# Fitting a minibinder to an Rrf2 family regulator

This site on an Rrf2 family transcriptional regulator poses a problem of mixed chemistry. Leucines and aromatic rings lie among serines, a histidine and several positively charged side chains. A binder has to cover the nonpolar patches without leaving nearby polar groups stranded, cut off from both water and a partner.

Target sequence: MTFSRECDYALKGLALLAAEAGARPLMLAEIAAREELPQSFLSKIFHKLLKHGLLVSHRGVQRGYTLARDPWAIPLRAILEAIEGPDLFDRCMFSHQRCGEGTSCLIHVAWRDVRPQVQAAFEKITLQDLVNARGAATGIGNVLESRRDQYP

Starting sequence of the 77-residue minibinder: RLRELRRAYRKVKRLARKVEAAKEAGASEEFLKELNRRYVEIALEEAKKLGIEVPEDEEFTIEDMAFILAEEVEEAQ

Structure prediction before any mutation:
Amino acid sequence: MTFSRECDYALKGLALLAAEAGARPLMLAEIAAREELPQSFLSKIFHKLLKHGLLVSHRGVQRGYTLARDPWAIPLRAILEAIEGPDLFDRCMFSHQRCGEGTSCLIHVAWRDVRPQVQAAFEKITLQDLVNARGAATGIGNVLESRRDQYP
Amino acid sequence: RLRELRRAYRKVKRLARKVEAAKEAGASEEFLKELNRRYVEIALEEAKKLGIEVPEDEEFTIEDMAFILAEEVEEAQ
């Protein structure tokens, strides 16, 4: 199961902001450079995130973006719905249409029962959980390289 | 360059407001989609004149284009 490229990029940008932990706002160009994304595409994504209250835009000397809420308070579901729309979990997993719109769908009945469970899971996973998982993988690599230096 | 960026931003923002006004007036979704497409073409031409790279993505709205230009203005200040 894969979400859109916009979701992937939104998660990357949000995770970077969360990892900086409110140290300072990051400018869009800086985030785009670090994540190797087209700046105008990231701008489109950040526009959606702003509209859904996930980001704060700062002007003046410390201009850029910060998270609007603590990463522990941002469920993955909120990010996905901000990008894909509030009907994300009303869509059929196997077609581009909303469920029940003129498609023969025995699978639709099964998905209708499973969807609330997927929604609940994405409500429990937070932005901070994603940052911690990414940092654990990076931290494991960094720790191993530091231990390599410690044990010549 | 900042003056040209601000001029382009104001032009594109005005187009975005026209789409919103049409929506408030009850224009059909089909009409709004075509109006948006035409205005995005204008905004892309403005961006091109200013050397701003915008991927050709059918999912850009005129509001997205206004935001892109607003970010360029912020970066140029």

Every structure and binding outcome here comes from computation, and none from experiment. The binder meets the target through its helix 3, the loop leading into that helix, and its C-terminal tail. Each trial mutates the baseline, meaning the best design so far, and is compared with it.

## Helix 3 and the loop before it

Trial 1 makes the mutation E72R, and predicted affinity increases greatly. In helix 3, the glutamate only grazes target Q39, while the arginine brushes both Q39 and S40. Binder E75 loses its hydrogen bond to the backbone of target A29. These contacts do not explain so large a gain, though making an acidic helix less negative may help. E72R enters the baseline.

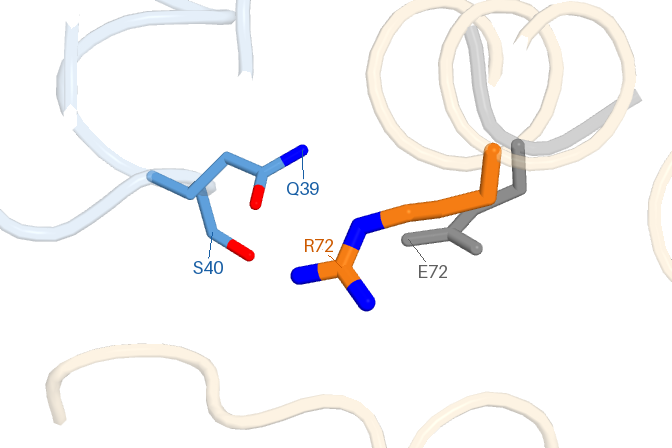
E72R beside target Q39 and S40, with the old side chain gray, the new one orange and target residues blue. Throughout, dashed lines are the polar contacts of just the one model drawn; only those that persist from model to model count as bonds in the text.

In trial 2, the loop mutation E58G is predicted to be tolerated, with little change. The glutamate forms a salt bridge with target R5 and rests against F41, whereas glycine keeps only a faint touch on F41. That salt bridge therefore seems dispensable. The baseline stays as it is.

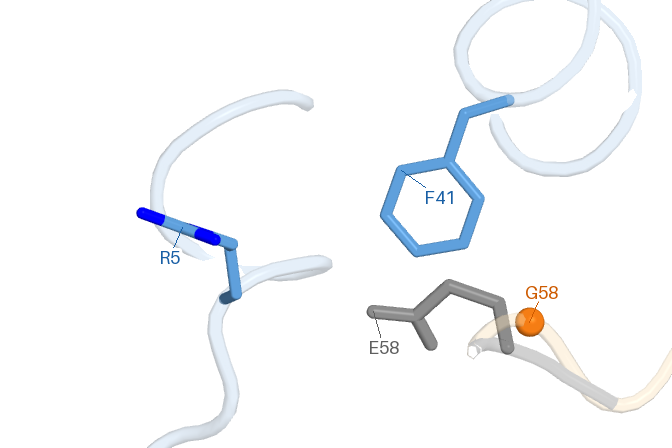
E58G with target R5 and F41.

Trial 3 tries F60V in the same loop and comes out behind in the prediction. Phenylalanine lies against target F41 and K44, but valine hardly reaches K44. Elsewhere, binder D64 gains a hydrogen bond to target H47 and R72 settles against target Q39, while binder E74 loses packing on target R59. A broad ring probably covers the lysine's hydrocarbon stem better than a short branch can, and F60 is kept.

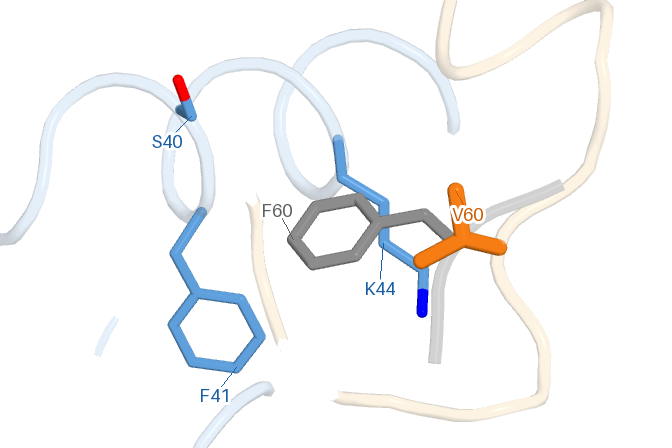
F60V with target S40, F41 and K44.

Trial 4 combines D64E, E71L and R72Y in helix 3, and predicted affinity decreases sharply. In the baseline, D64 lies against target K44, E71 contacts target L28 and hydrogen-bonds to Y65, and R72 skims target Q39 and S40. The variant cannot be placed reliably on the target, so there are no new contacts to compare. No single mutation can be blamed, and all are dropped.

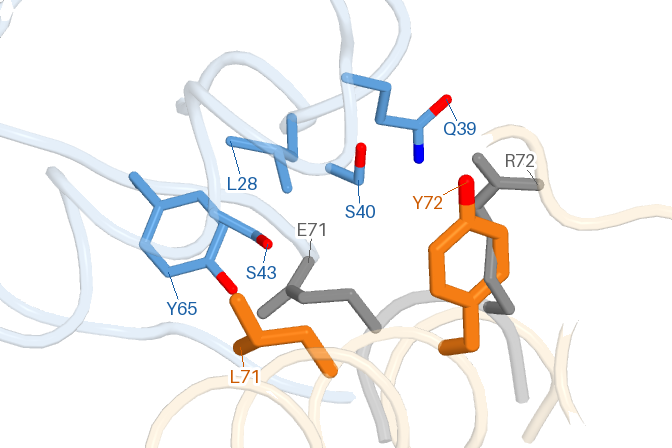
E71L and R72Y with target L28, Q39, S40, S43 and Y65.

F67W, in trial 5, leaves predicted affinity about level. Both rings sit against target S43, H47 and L50 from the middle of helix 3. Tryptophan adds a hydrogen bond to target Y65, while binder E74 loses packing on target R59. The patch appears to accept either aromatic residue, with no net benefit from the larger one, so F67 remains.

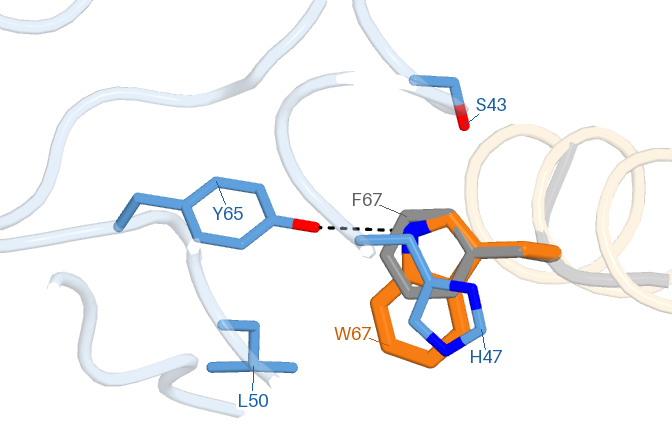
F67W with target S43, H47, L50 and Y65.

## The loop along the target's S40 helix

With E58W in trial 6, predicted affinity decreases. Tryptophan gives up the salt bridge to target R5 and spreads across R5, E6, F41 and K44, and binder D64 gains a salt bridge to target K44. Since glycine is tolerated here, the missing charge is an unlikely cause. Bulk against charged target residues may be the cost, and E58 stays.

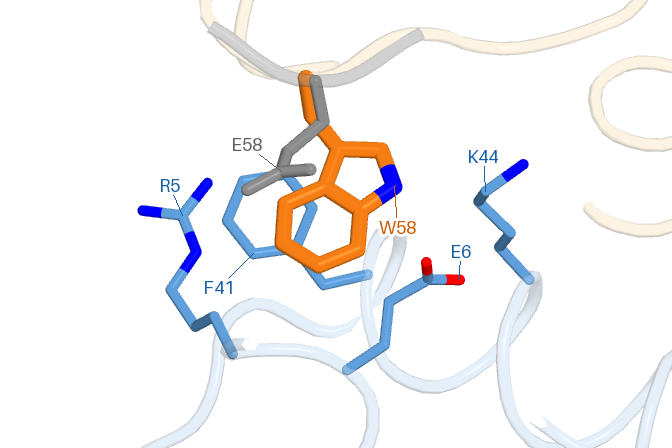
E58W with target R5, E6, F41 and K44.

Trial 7 introduces V54P, which is predicted to be damaging. Valine and proline both make only glancing contact with target S40, and neighboring binder P55 now rests on target F41. The contacts offer no clear reason for the loss, although consecutive prolines could restrict the loop's shape. The mutation is set aside.

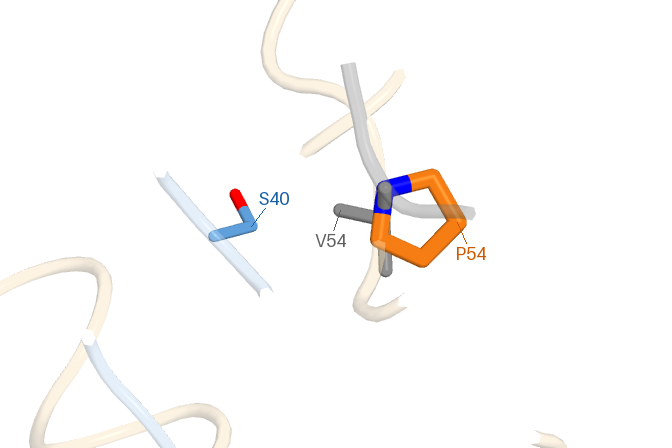
V54P beside target S40.

V54S, in trial 8, also falls behind in the prediction. Serine turns the light touch on target S40 into a hydrogen bond, but binder E74 loses its packing and salt bridge with target R59. Taken with the proline result, this suggests that valine helps position the loop, a role that an added hydrogen bond cannot replace. V54 is retained.

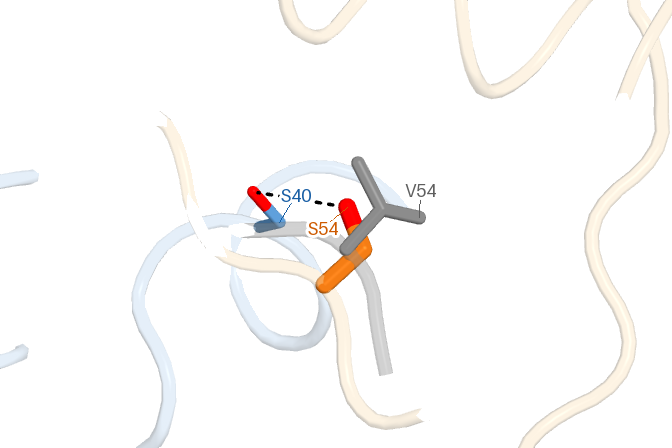
V54S beside target S40.

Trial 9 tests E59V, and the predicted damage is severe. The baseline glutamate hydrogen-bonds to target K44 through its backbone, while the valine variant has no dependable binding arrangement. Valine has the same backbone groups, so the cause may be its branched side chain altering the loop, or the loss of negative charge near the lysine. E59 stays.

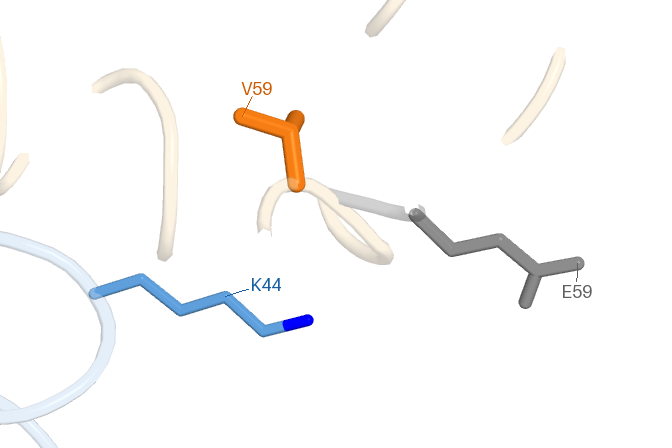
E59V near target K44, with the variant laid onto the earlier design's pose.

## Helix 3 and its neighbors

In trial 10, E74A is predicted to be tolerated. Near the end of helix 3, the glutamate packs against target R59, forms salt bridges with R59 and R63, and makes a backbone hydrogen bond to R63. Alanine merely brushes R63, while binder E58 gains packing on target R5. Exposed salt bridges often contribute little because water competes for both charges, which may apply here. The baseline keeps E74.

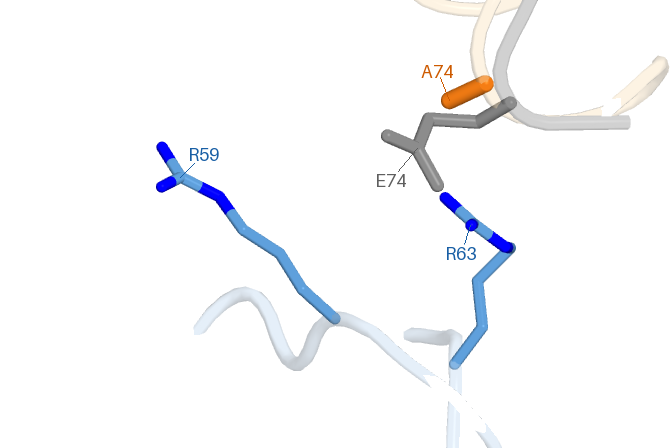
E74A with target R59 and R63.

Trial 11 brings together V19H, E63D and I68M, and comes out ahead in the prediction. Position 19, in helix 1, has no persistent target contact with either residue. In helix 3, E63 lightly touches target H47 and K51, and the shorter aspartate reaches only H47. Methionine extends the isoleucine's packing on target S40 to include S43. Binder D64 gains a hydrogen bond to target H47, and F60 loses packing on target F41. The flexible methionine may fit the surface better, but no trial separates these mutations. All three join the baseline.

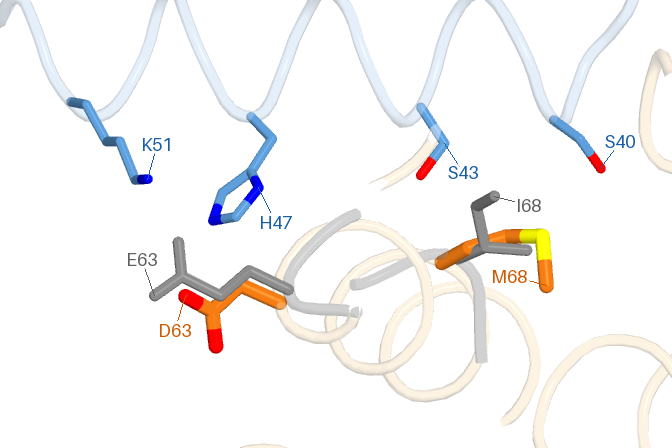
I68M and E63D with target S40, S43, H47 and K51.

The loop mutation P55S, in trial 12, makes little difference to predicted affinity. Proline skims target P38, S40 and F41, and serine holds no lasting contact. Those light touches seem to contribute little, and the baseline is unchanged.

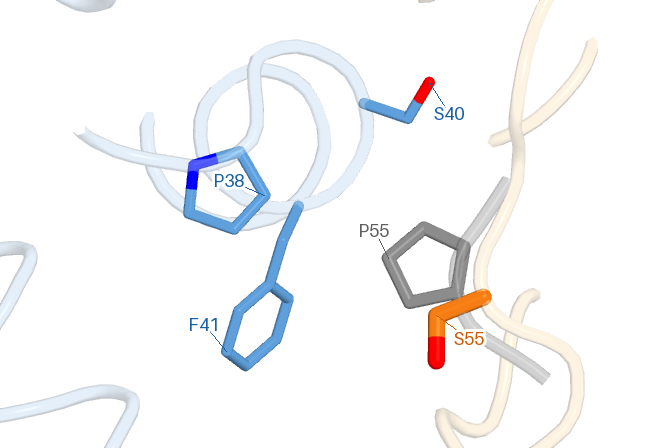
P55S with target P38, S40 and F41.

Trial 13 makes E71A in helix 3, and predicted affinity increases. The glutamate packs against target Y65 and hydrogen-bonds to it, whereas alanine just touches L28 and Y65. Binder F67 now also reaches target F46 and Y65, and binder E74 gains a hydrogen bond to the backbone of target G60. Binder E75 loses one to target Q39. A small, helix-favoring residue may let the ring at 67 settle in, while avoiding a partly buried charge. E71A is carried forward.

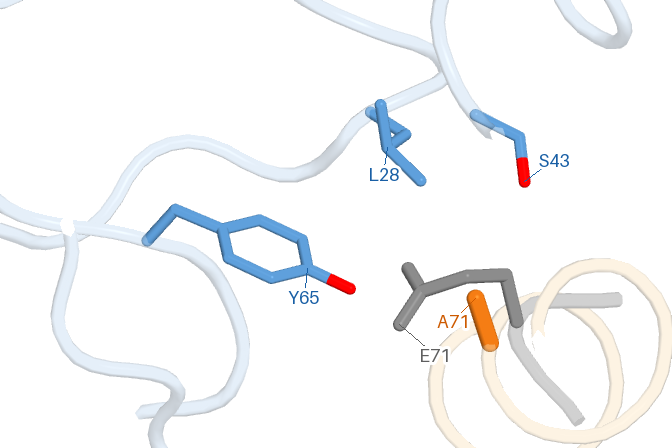
E71A with target L28, S43 and Y65.

## The loop and the far end of helix 3

In trial 14, the loop mutation E53F is predicted to be highly damaging. The glutamate's backbone hydrogen-bonds to target S40. With phenylalanine, this position has no stable target contact and the binder shifts on the target. The lost bond could be either a cause or a consequence of that movement. E53 is kept.

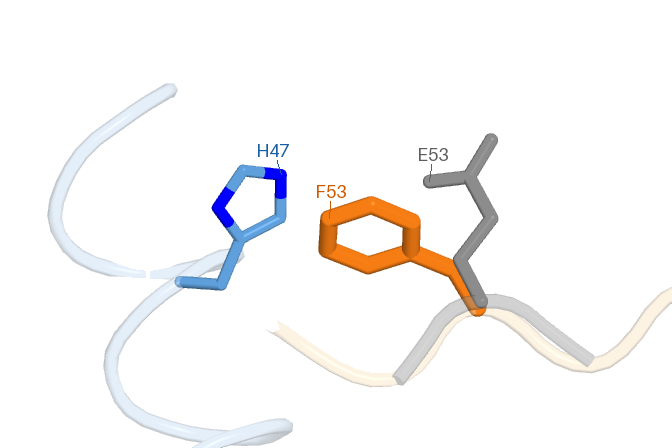
E53F with target H47, the old binder laid onto the new pose.

Trial 15 repeats P55S on the updated baseline, and the prediction again hardly moves. Proline now grazes only target S40, and serine makes no consistent contact. The proline's ring appears unnecessary in either setting, but the mutation offers no gain and is not adopted.

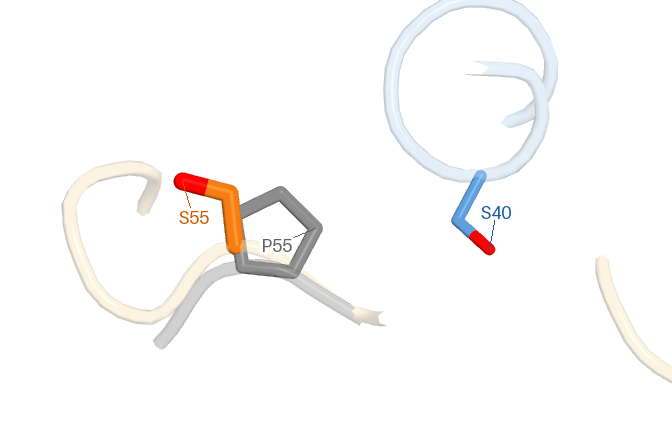
P55S beside target S40.

Trial 16 combines E53F, P55S and L69F, and the set is predicted to be tolerated. This time F53 preserves the backbone hydrogen bond to target S40. S55 gives up proline's slight touch on S40, and position 69 in helix 3 has no regular target contact before or after. The contrast with trial 14 suggests that the loop's placement matters more than the glutamate itself. Which companion mutation accommodates the phenylalanine is unresolved, and the baseline stands.

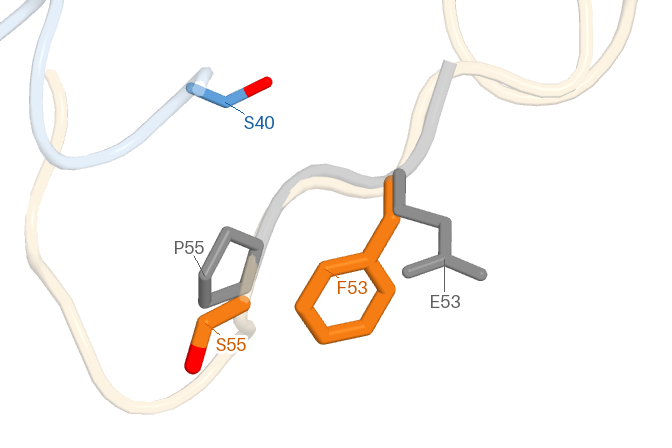
E53F and P55S beside target S40.

With E75D in trial 17, predicted affinity decreases steeply. From the end of helix 3, the glutamate lies against target M27 and L28 and hydrogen-bonds to the backbone of L28 and A29. Aspartate keeps only the M27 packing and the backbone hydrogen bond that both residues make to target R63. The charge is the same, so reach is the likely difference: one methylene less leaves the carboxylate short of the target's backbone. E75 stays.

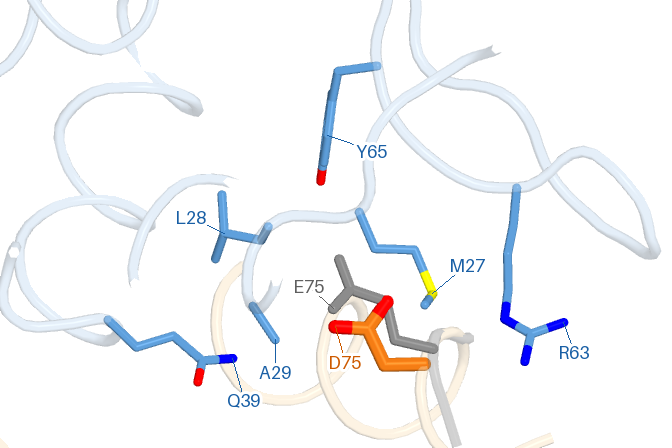
E75D with target M27, L28, A29, Q39, R63 and Y65.

Trial 18 tests L69F alone, and it is predicted to be neutral. Neither leucine nor phenylalanine steadily engages the target from this helix 3 position, so the larger side chain seems to add nothing to the interface. L69 remains.

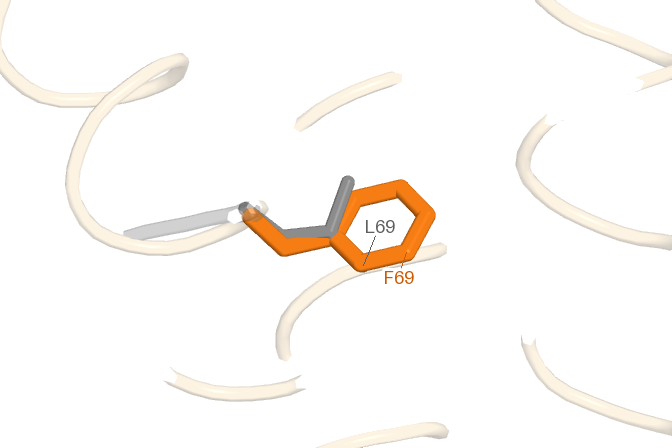
L69F, with no target residue close enough to be drawn.

E53P, in trial 19, comes out far behind in the prediction. The baseline has its backbone hydrogen bond to target S40, but the proline variant finds no trustworthy placement. Proline lacks an amide hydrogen and restricts backbone angles, either of which could disrupt that link. This fits the phenylalanine trials, where the prediction holds up only when the bond survives. The mutation is discarded.

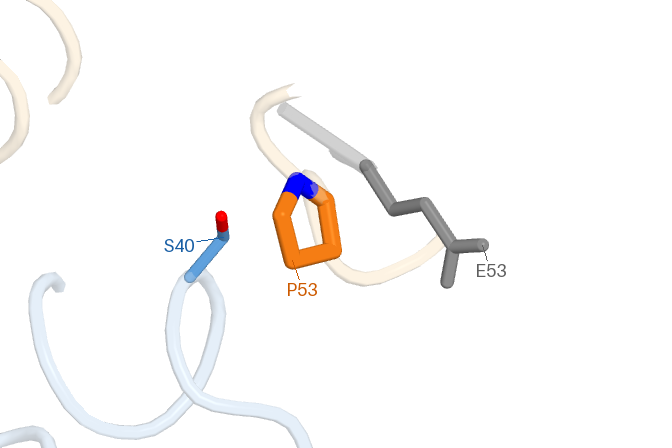
E53P near target S40, with the variant laid onto the earlier design's pose.

## The whole interface

The best design is the one from trial 13, carrying V19H, E63D, I68M, E71A and E72R. It comes out far ahead of the start in the prediction, and its interface is modelled with confidence.

Final sequence: RLRELRRAYRKVKRLARKHEAAKEAGASEEFLKELNRRYVEIALEEAKKLGIEVPEDEEFTIDDMAFMLAARVEEAQ

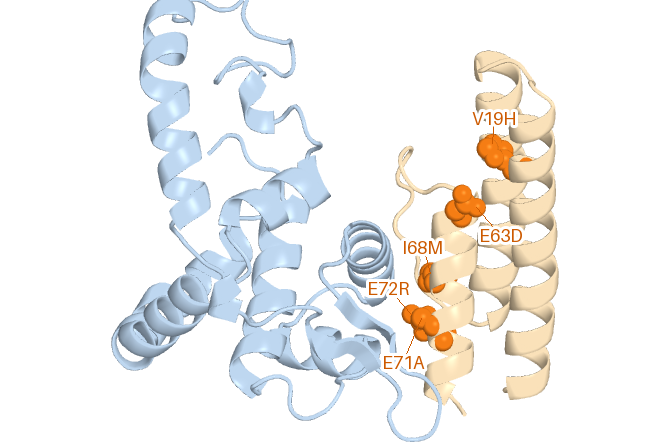
The final complex, with the target pale blue, the binder pale orange and side chains that differ from the start as orange spheres.

The predictions favor an aromatic residue at binder position 67, against target S43, F46, H47, L50 and Y65, with a small alanine nearby at 71. They favor phenylalanine over valine at 60 to cover target K44, and a full-length glutamate at 75 to reach the backbone of target L28 and A29. Arginine is preferred to glutamate at 72, although its contacts do not show why. Binder D64, against target K44 and H47, and M68, against target S40 and S43, also belong to the modelled interface, but neither is tested alone.

In the loop, the predictions favor keeping V54, E59 and the backbone hydrogen bond from position 53 to target S40. The salt bridges from binder positions 58 and 74 appear optional. The changes to avoid are proline at 53 or 54, serine at 54, valine at 59, tryptophan at 58, phenylalanine introduced alone at 53, and the shorter acid at 75.